# Designing a minibinder for a Kitasatospora DUF7674 family protein

Target sequence: MSRPDWVERLFSVDPILGEDDADLGITLLLARIGTNFSSNIHSIPRESQREILGIAEEVLESGDEEEKAAIATGFLEEILKAWDEGFDLKSLWEFVGPRSRSFCLDWNEFSGVASPEWMHQGQ

Starting minibinder sequence: MRIRRSYELTEEEREELAAILEKLAEQADDGDQDIIRILREALYYPDDPGYLSFFFYIWRAAKDNDDPESIIKRIKKLL

Folding the sequences together gives this model.
């Protein structure tokens, strides 16, 4: 089962994101990447944090509908789950691109969470 | 501090989605009516977390004023 090239790019940024697992669908694989990213954020250099979030934004810009759904509901949703539990999303918000920000705001609204003021800034 | 996120549709969201799905059914070809009917039924029996993602996608597309035919086409690609 082959993965899109951007999945390989994502893994290549930092080994702490994990390895591909052929038994997982792409959405669950991206959720695992999101967990590893958020759980190990202090072990990931700032430049790599920017690159990882930049890849997510590129997928939202130019991926097909399945790829866009996978990065949004796998990776970004998992980061918002981590934020619910205390993950410092504010500190990396400057690396979160406009389509990724729009997803976060919409998911918060749909799931009954008030978006803080800093999530609206830079739109 | 912990953020309380809901993974259940609110009553307001359910009403909004029912109206959106009714509009989609008005535009859908006969072959697409089964997909819309399944989603309308799932609104009230949300046992499968996968349906929540489809409801979010539909809700978001309607919020962005996407036309019904475009929404149906995208739903089909995700199934």
């Amino acid at each position: 089962m082959s993965r899109p090239d951007w999945v390989e790019r994502l893994f290549s940024v930092d080994p702490i994101l994990g390895e591909d697992d052929a038994d997982l669908g792409i959405t669950l694989l991206l959720a695992r990447i999101g967990t590893n990213f958020s759980s190990n954020i202090h072990s990931i250099p700032r430049e790599s944090q920017r690159e990882i979030l930049g890849i997510a934004e590129e997928v939202l810009e130019s991926g097909d509908e399945e790829e866009k759904a996978a990065i949004a509901t796998g990776f970004l949703e998992e980061i918002l789950k981590a934020w619910d539990e205390g993950f410092d999303l504010k500190s990396l918000w400057e690396f979160v691109g406009p389509r990724s920000r729009s997803f976060c705001l919409d998911w918060n609204e749909f799931s009954g969470v008030a978006s803080p003021e800093w999530m609206h800034q830079g739109q | 501090m912990r953020i309380r996120r809901s993974y259940e549709l609110t009553e307001e969201e359910r009403e909004e989605l029912a109206a959106i799905l009714e509009k989609l059914a008005e535009q859908a070809d006969d072959g697409d009516q089964d997909i819309i009917r399944i989603l309308r039924e799932a609104l009230y029996y949300p046992d499968d977390p996968g349906y929540l993602s489809f409801f979010f996608y539909i809700w978001r597309a309607a919020k962005d004023n996407d036309d019904p035919e475009s929404i149906i086409k995208r739903i089909k690609k995700l199934l």

The site is mostly helical, with target residues Trp83, Phe103, Trp107 and Phe110 lying among the acidic Glu65, Asp84, Glu85, Asp106 and Glu109. The binder meets it chiefly through its N-terminal loop and helix 3. All structures and binding effects here, however plausible, are computed predictions rather than measurements.

Each design is compared with the reference, the best design so far. Substitutions always refer to the binder.

## The loop and helices 3 and 4

Problem. Binder Arg5, in the loop, forms a salt bridge with target Asp84 and hydrogen bonds to Asn108 and Ser111. Binder Arg74, in helix 4, touches target Glu65. Do R5M and R74M together weaken binding?

Solution. Yes, predicted binding is far weaker, and no reliable pose emerges. Methionine cannot reproduce arginine's polar bonds, a plausible cause, though the two substitutions are not separated.

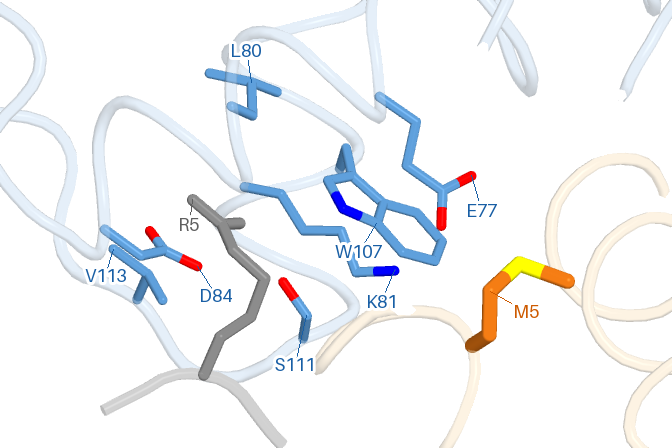
R5M overlaid on the reference pose near target Asp84, Trp107 and Ser111, with the old side chain gray, the new orange and target residues blue. The close-ups each come from a single predicted structure, whose polar contacts are dashed; the text follows the consensus of the predictions, so the two can differ.

Problem. Binder Lys63, in helix 3, pairs with target Asp106 and Glu109. Does K63R, with R74M removing the arginine beside target Glu65, bind better or worse?

Solution. Worse, by prediction. Arg63 keeps only the Asp106 bridge, Met74 makes no lasting contact, and binder Tyr57 and Arg60 lose hydrogen bonds to target Glu65 and Ser102, respectively. Lysine may fit between the acids better, but neither substitution is isolated.

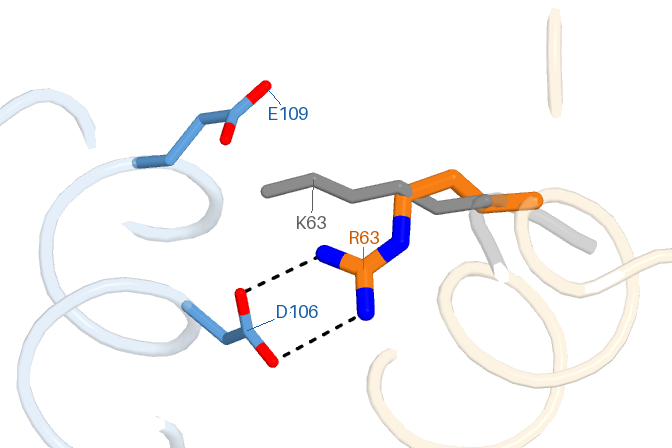
K63R with target Asp106 and Glu109.

Problem. Binder Leu52, in helix 3, rests against target Phe110. Is L52F at least as good as the reference?

Solution. Yes, it is predicted to surpass it and becomes the reference. Phe52 reaches target Trp107 and Ser111 as well as Phe110, which binder Leu17 now also touches. The larger ring probably fills this aromatic patch more completely.

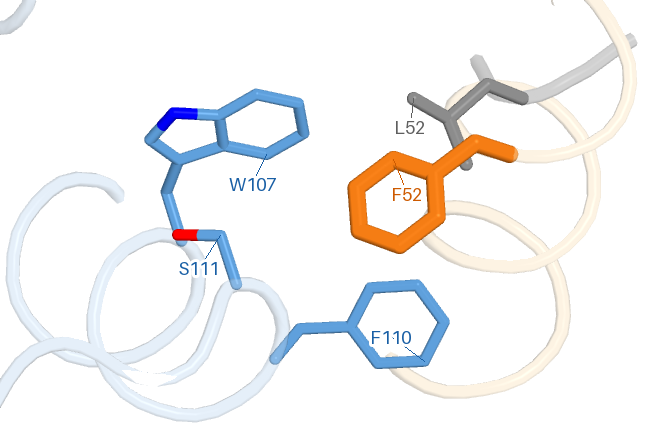
L52F with target Trp107, Phe110 and Ser111.

## Along the N-terminal loop

Problem. Binder Ser6 shares a backbone hydrogen bond with target Ser111, and binder Leu17, in helix 1, touches target Phe110. Does binding get better or worse with S6E and L17E?

Solution. Far worse, most likely: the model finds no convincing pose. Both add negative charge near an acidic site, and one replaces a hydrophobic contact, so either could be responsible.

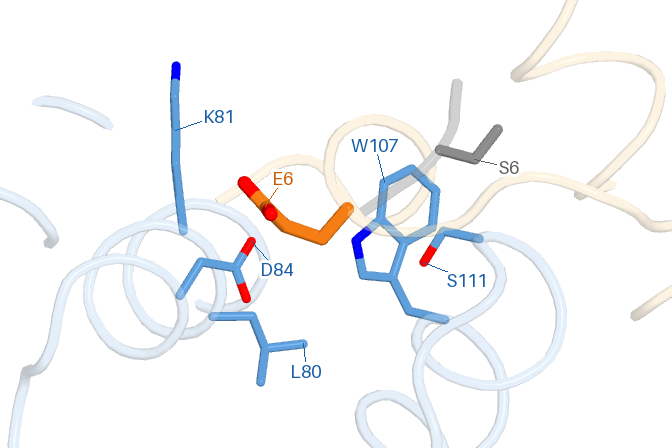
S6E overlaid on the reference pose near target Asp84, Trp107 and Ser111.

Problem. Binder Ile3 lies against target Trp83, Asp84 and Val113. Does I3P make the binder less effective?

Solution. No, it is predicted to be about equally effective, and the reference stays. Pro3 touches the same residues, so its compact ring apparently substitutes adequately.

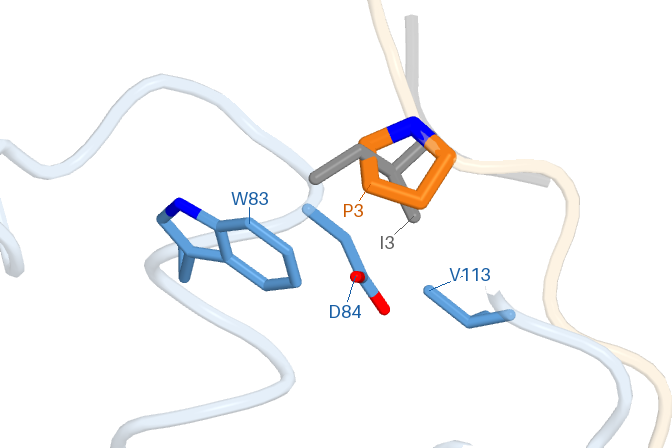
I3P with target Trp83, Asp84 and Val113.

Problem. I3L changes that same isoleucine, while R74Y replaces a helix 4 arginine that now forms a salt bridge with target Glu65. Would this variant bind better or worse?

Solution. Predicted binding drops sharply, with no dependable pose. Leucine's different branching or tyrosine's uncharged bulk might fit poorly, but the contacts cannot settle which.

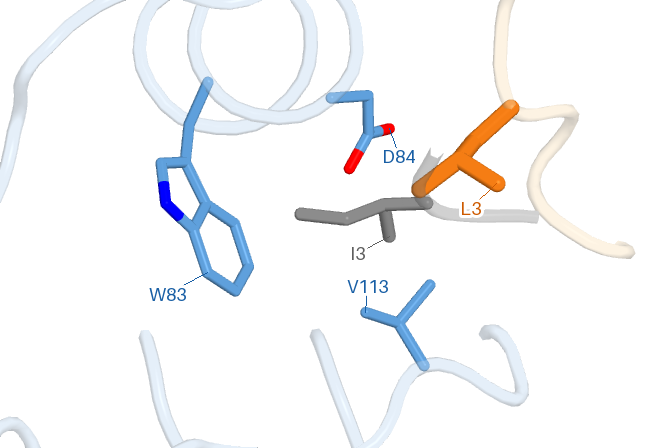
I3L with target Trp83, Asp84 and Val113.

Problem. Besides its polar bonds, binder Arg5 lies along target Trp107 and Val113. Does R5Q alone match the reference?

Solution. No, it falls far short in the prediction. Gln5 makes no persistent contact, binder Ile3 leaves target Trp83 and Val113, and binder Ser6 loses its backbone bond. Arginine's reach and charge appear to anchor this arrangement of the loop.

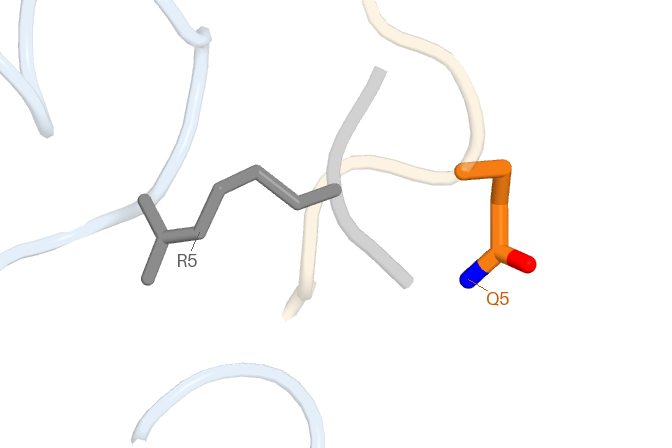
R5Q, with the old binder overlaid on the new pose.

## Helices 1 and 4 and the loop

Problem. Binder Glu13, in helix 1, touches target Phe110, and binder Arg74 pairs with target Glu65. Do E13Q and R74M improve or impair binding?

Solution. They most likely improve it, and both join the reference. Gln13 hydrogen-bonds to the backbone of target Phe110, Met74 only grazes Glu65, and binder Tyr57 gains contact with target Ala69 and Thr73. An amide can donate a hydrogen bond where a carboxylate cannot, which may help, though the credit belongs to the pair.

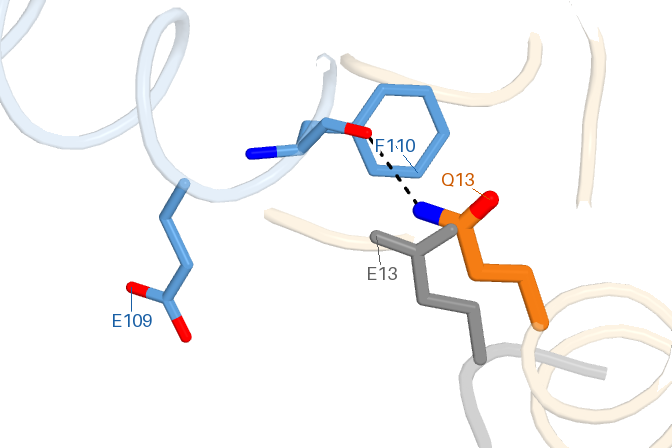
E13Q with target Glu109 and Phe110.

Problem. Binder Ile3 now adds a backbone bond with target Asp84 to its packing, and binder Leu78, in helix 4, touches target Glu65. Do I3K and L78V weaken binding?

Solution. Yes, predicted binding is weaker. Lys3 retains the packing but not the backbone bond, while the shorter Val78 loses contact with the target. Either loss could matter.

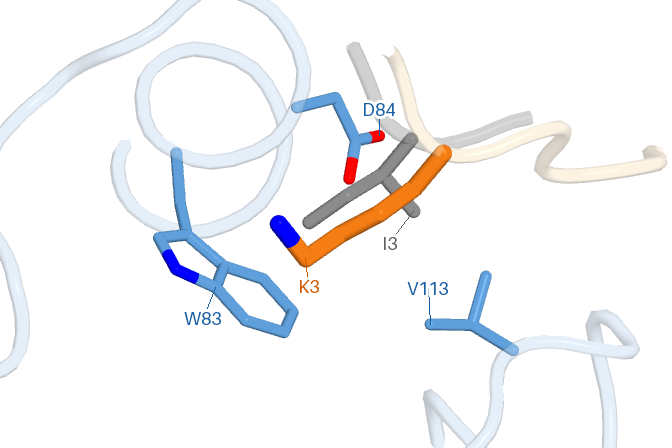
I3K with target Trp83, Asp84 and Val113.

Problem. Binder Ile3 and Arg5 both contact target Asp84 and Val113. Does a design with I3H and R5N bind better or worse?

Solution. Neither: predicted binding is about the same, and the reference stays. His3 only brushes target Gly112 and Val113, Asn5 bonds backbone to backbone with target Ser111, and binder Arg2 takes up backbone bonds at target Trp83 and Asp84. This rearrangement seems to compensate for losing Arg5.

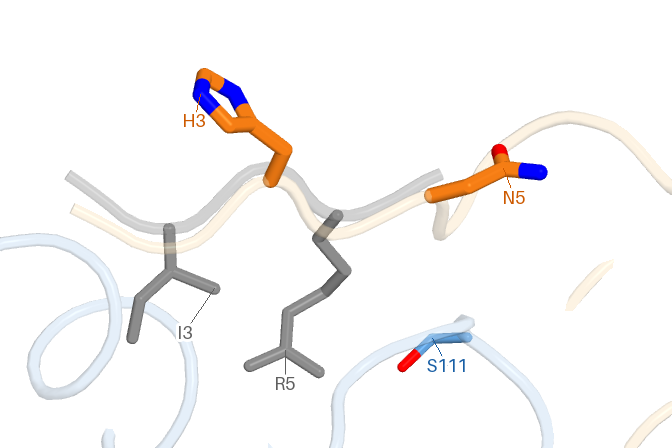
R5N and I3H near target Ser111, with the old binder overlaid on the new pose.

## Helix 3 and its surroundings

Problem. Binder Phe52 contacts target Trp107, Phe110 and Ser111. Does F52V hold up against the reference?

Solution. No, it is predicted to fall short. Val52 scarcely reaches Phe110. Since leucine also trails phenylalanine, this position seems to reward a large side chain.

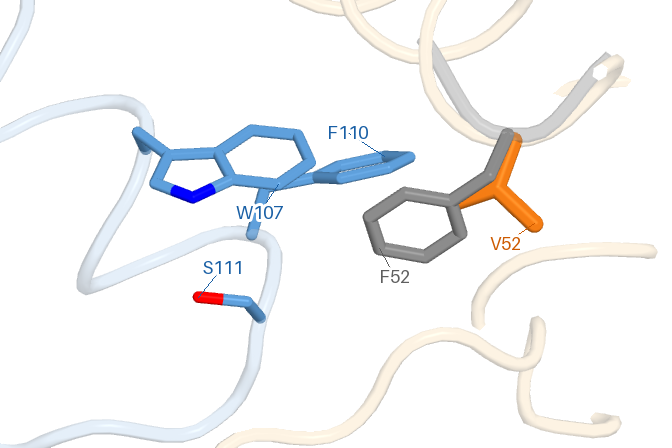
F52V with target Trp107, Phe110 and Ser111.

Problem. Binder Glu16, in helix 1, and Arg40, in helix 2, have no regular target contacts. Does binding get better or worse with E16I and R40F?

Solution. Most likely neither, and the reference stays. Both new side chains remain off the interface, which probably explains it, although binder Lys63 loses its bridge to target Glu109.

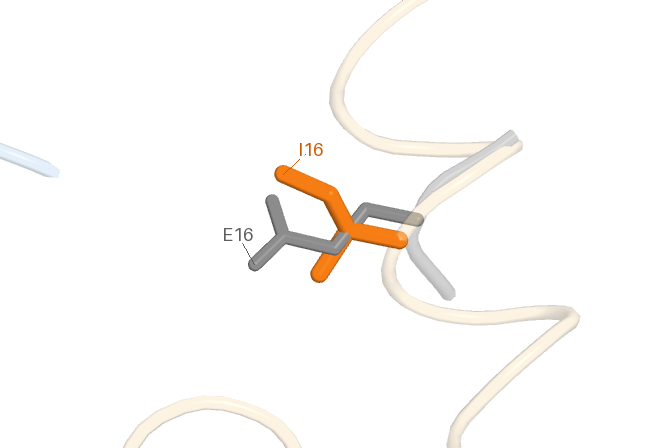
E16I, with no target residue close enough to draw.

Problem. Binder Lys73, in helix 4, makes no consistent target contact. Does K73L reduce binding?

Solution. No, predicted binding is about equal, and the reference stays. Leu73 also makes none, so its hydrophobic surface presumably goes unused.

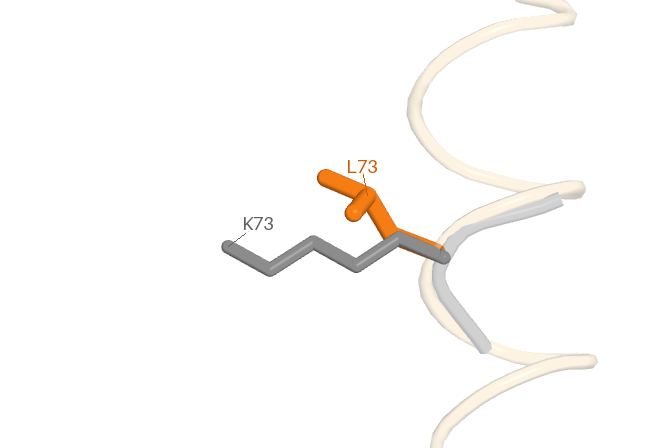
K73L, with no target residue close enough to draw.

Problem. Binder Phe56, in helix 3, nestles against target Phe103, Asp106, Trp107 and Phe110, while binder Met74 grazes target Glu65. Would F56H with M74H bind better or worse?

Solution. Predicted binding is far worse. Neither histidine holds a contact, and binder Tyr57 leaves target Ala69 and Thr73. A smaller, polar ring probably suits the aromatic cluster poorly, though M74H may contribute.

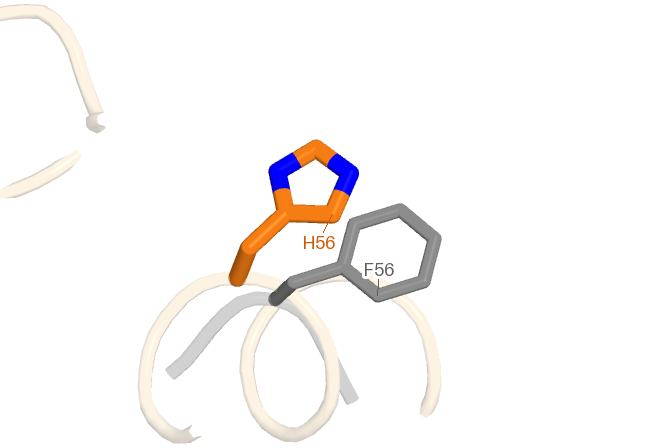
F56H, with the old binder overlaid on the new pose.

Problem. S6D changes the loop serine bonded to target Ser111, and F56G changes the phenylalanine in the aromatic cluster. Is this design at least as good as the reference?

Solution. No, it is predicted to be far poorer and has no trustworthy pose. Glycine removes the ring and can destabilize a helix, while aspartate adds charge near target acids; either may be costly.

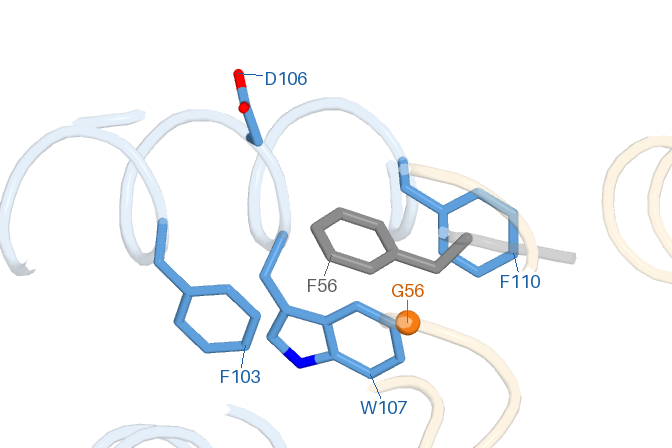
F56G with target Phe103, Asp106, Trp107 and Phe110.

Problem. Binder Arg5 and Phe56 both touch target Trp107. Does binding get better or worse with R5I and F56L?

Solution. Far worse, most likely, with no clear pose. Isoleucine cannot pair with target Asp84, and leucine offers less surface than phenylalanine, so both may contribute.

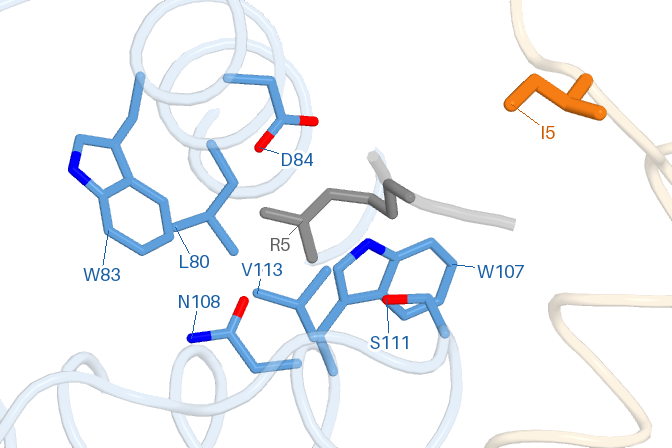
R5I overlaid on the reference pose near target Asp84, Trp107, Asn108 and Ser111.

## The whole interface

The best design carries E13Q, L52F and R74M. It is predicted to bind far better than the starting design, with a confidently modelled interface.

Final sequence: MRIRRSYELTEEQREELAAILEKLAEQADDGDQDIIRILREALYYPDDPGYFSFFFYIWRAAKDNDDPESIIKMIKKLL

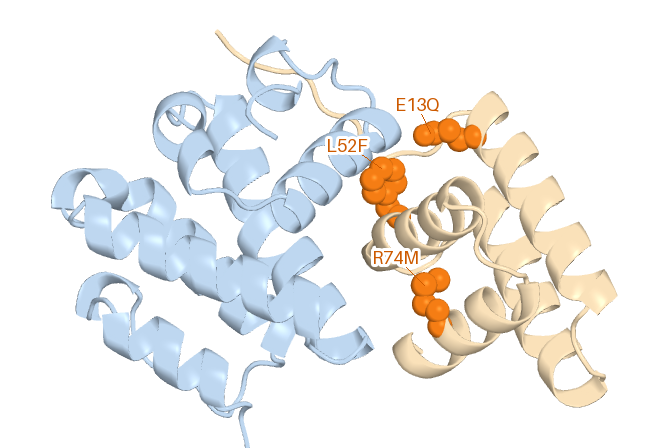
The final complex, with the target pale blue, the binder pale orange and changed side chains as orange spheres.

The predictions favor large aromatic side chains at binder positions 52 and 56, against target Trp107 and Phe110. The evidence is direct for 52, whereas 56 is only changed alongside other positions. In the loop, they favor Arg5 facing target Asp84, although the His3 and Asn5 pair does about as well, and isoleucine or proline at position 3.

Around this core, the favored design has binder Arg60 and Lys63 meeting target Asp106, with Lys63 also reaching Glu109, and binder Trp59 covering target Phe110. Binder Gln13 and Met74 are favored as a pair.

The predictions argue against shrinking binder positions 52 or 56, placing glutamine or a hydrophobic residue at 5, and adding acids at 6 or 17, though several of these warnings rest on paired substitutions. Hydrophobic side chains away from the interface bring no predicted gain.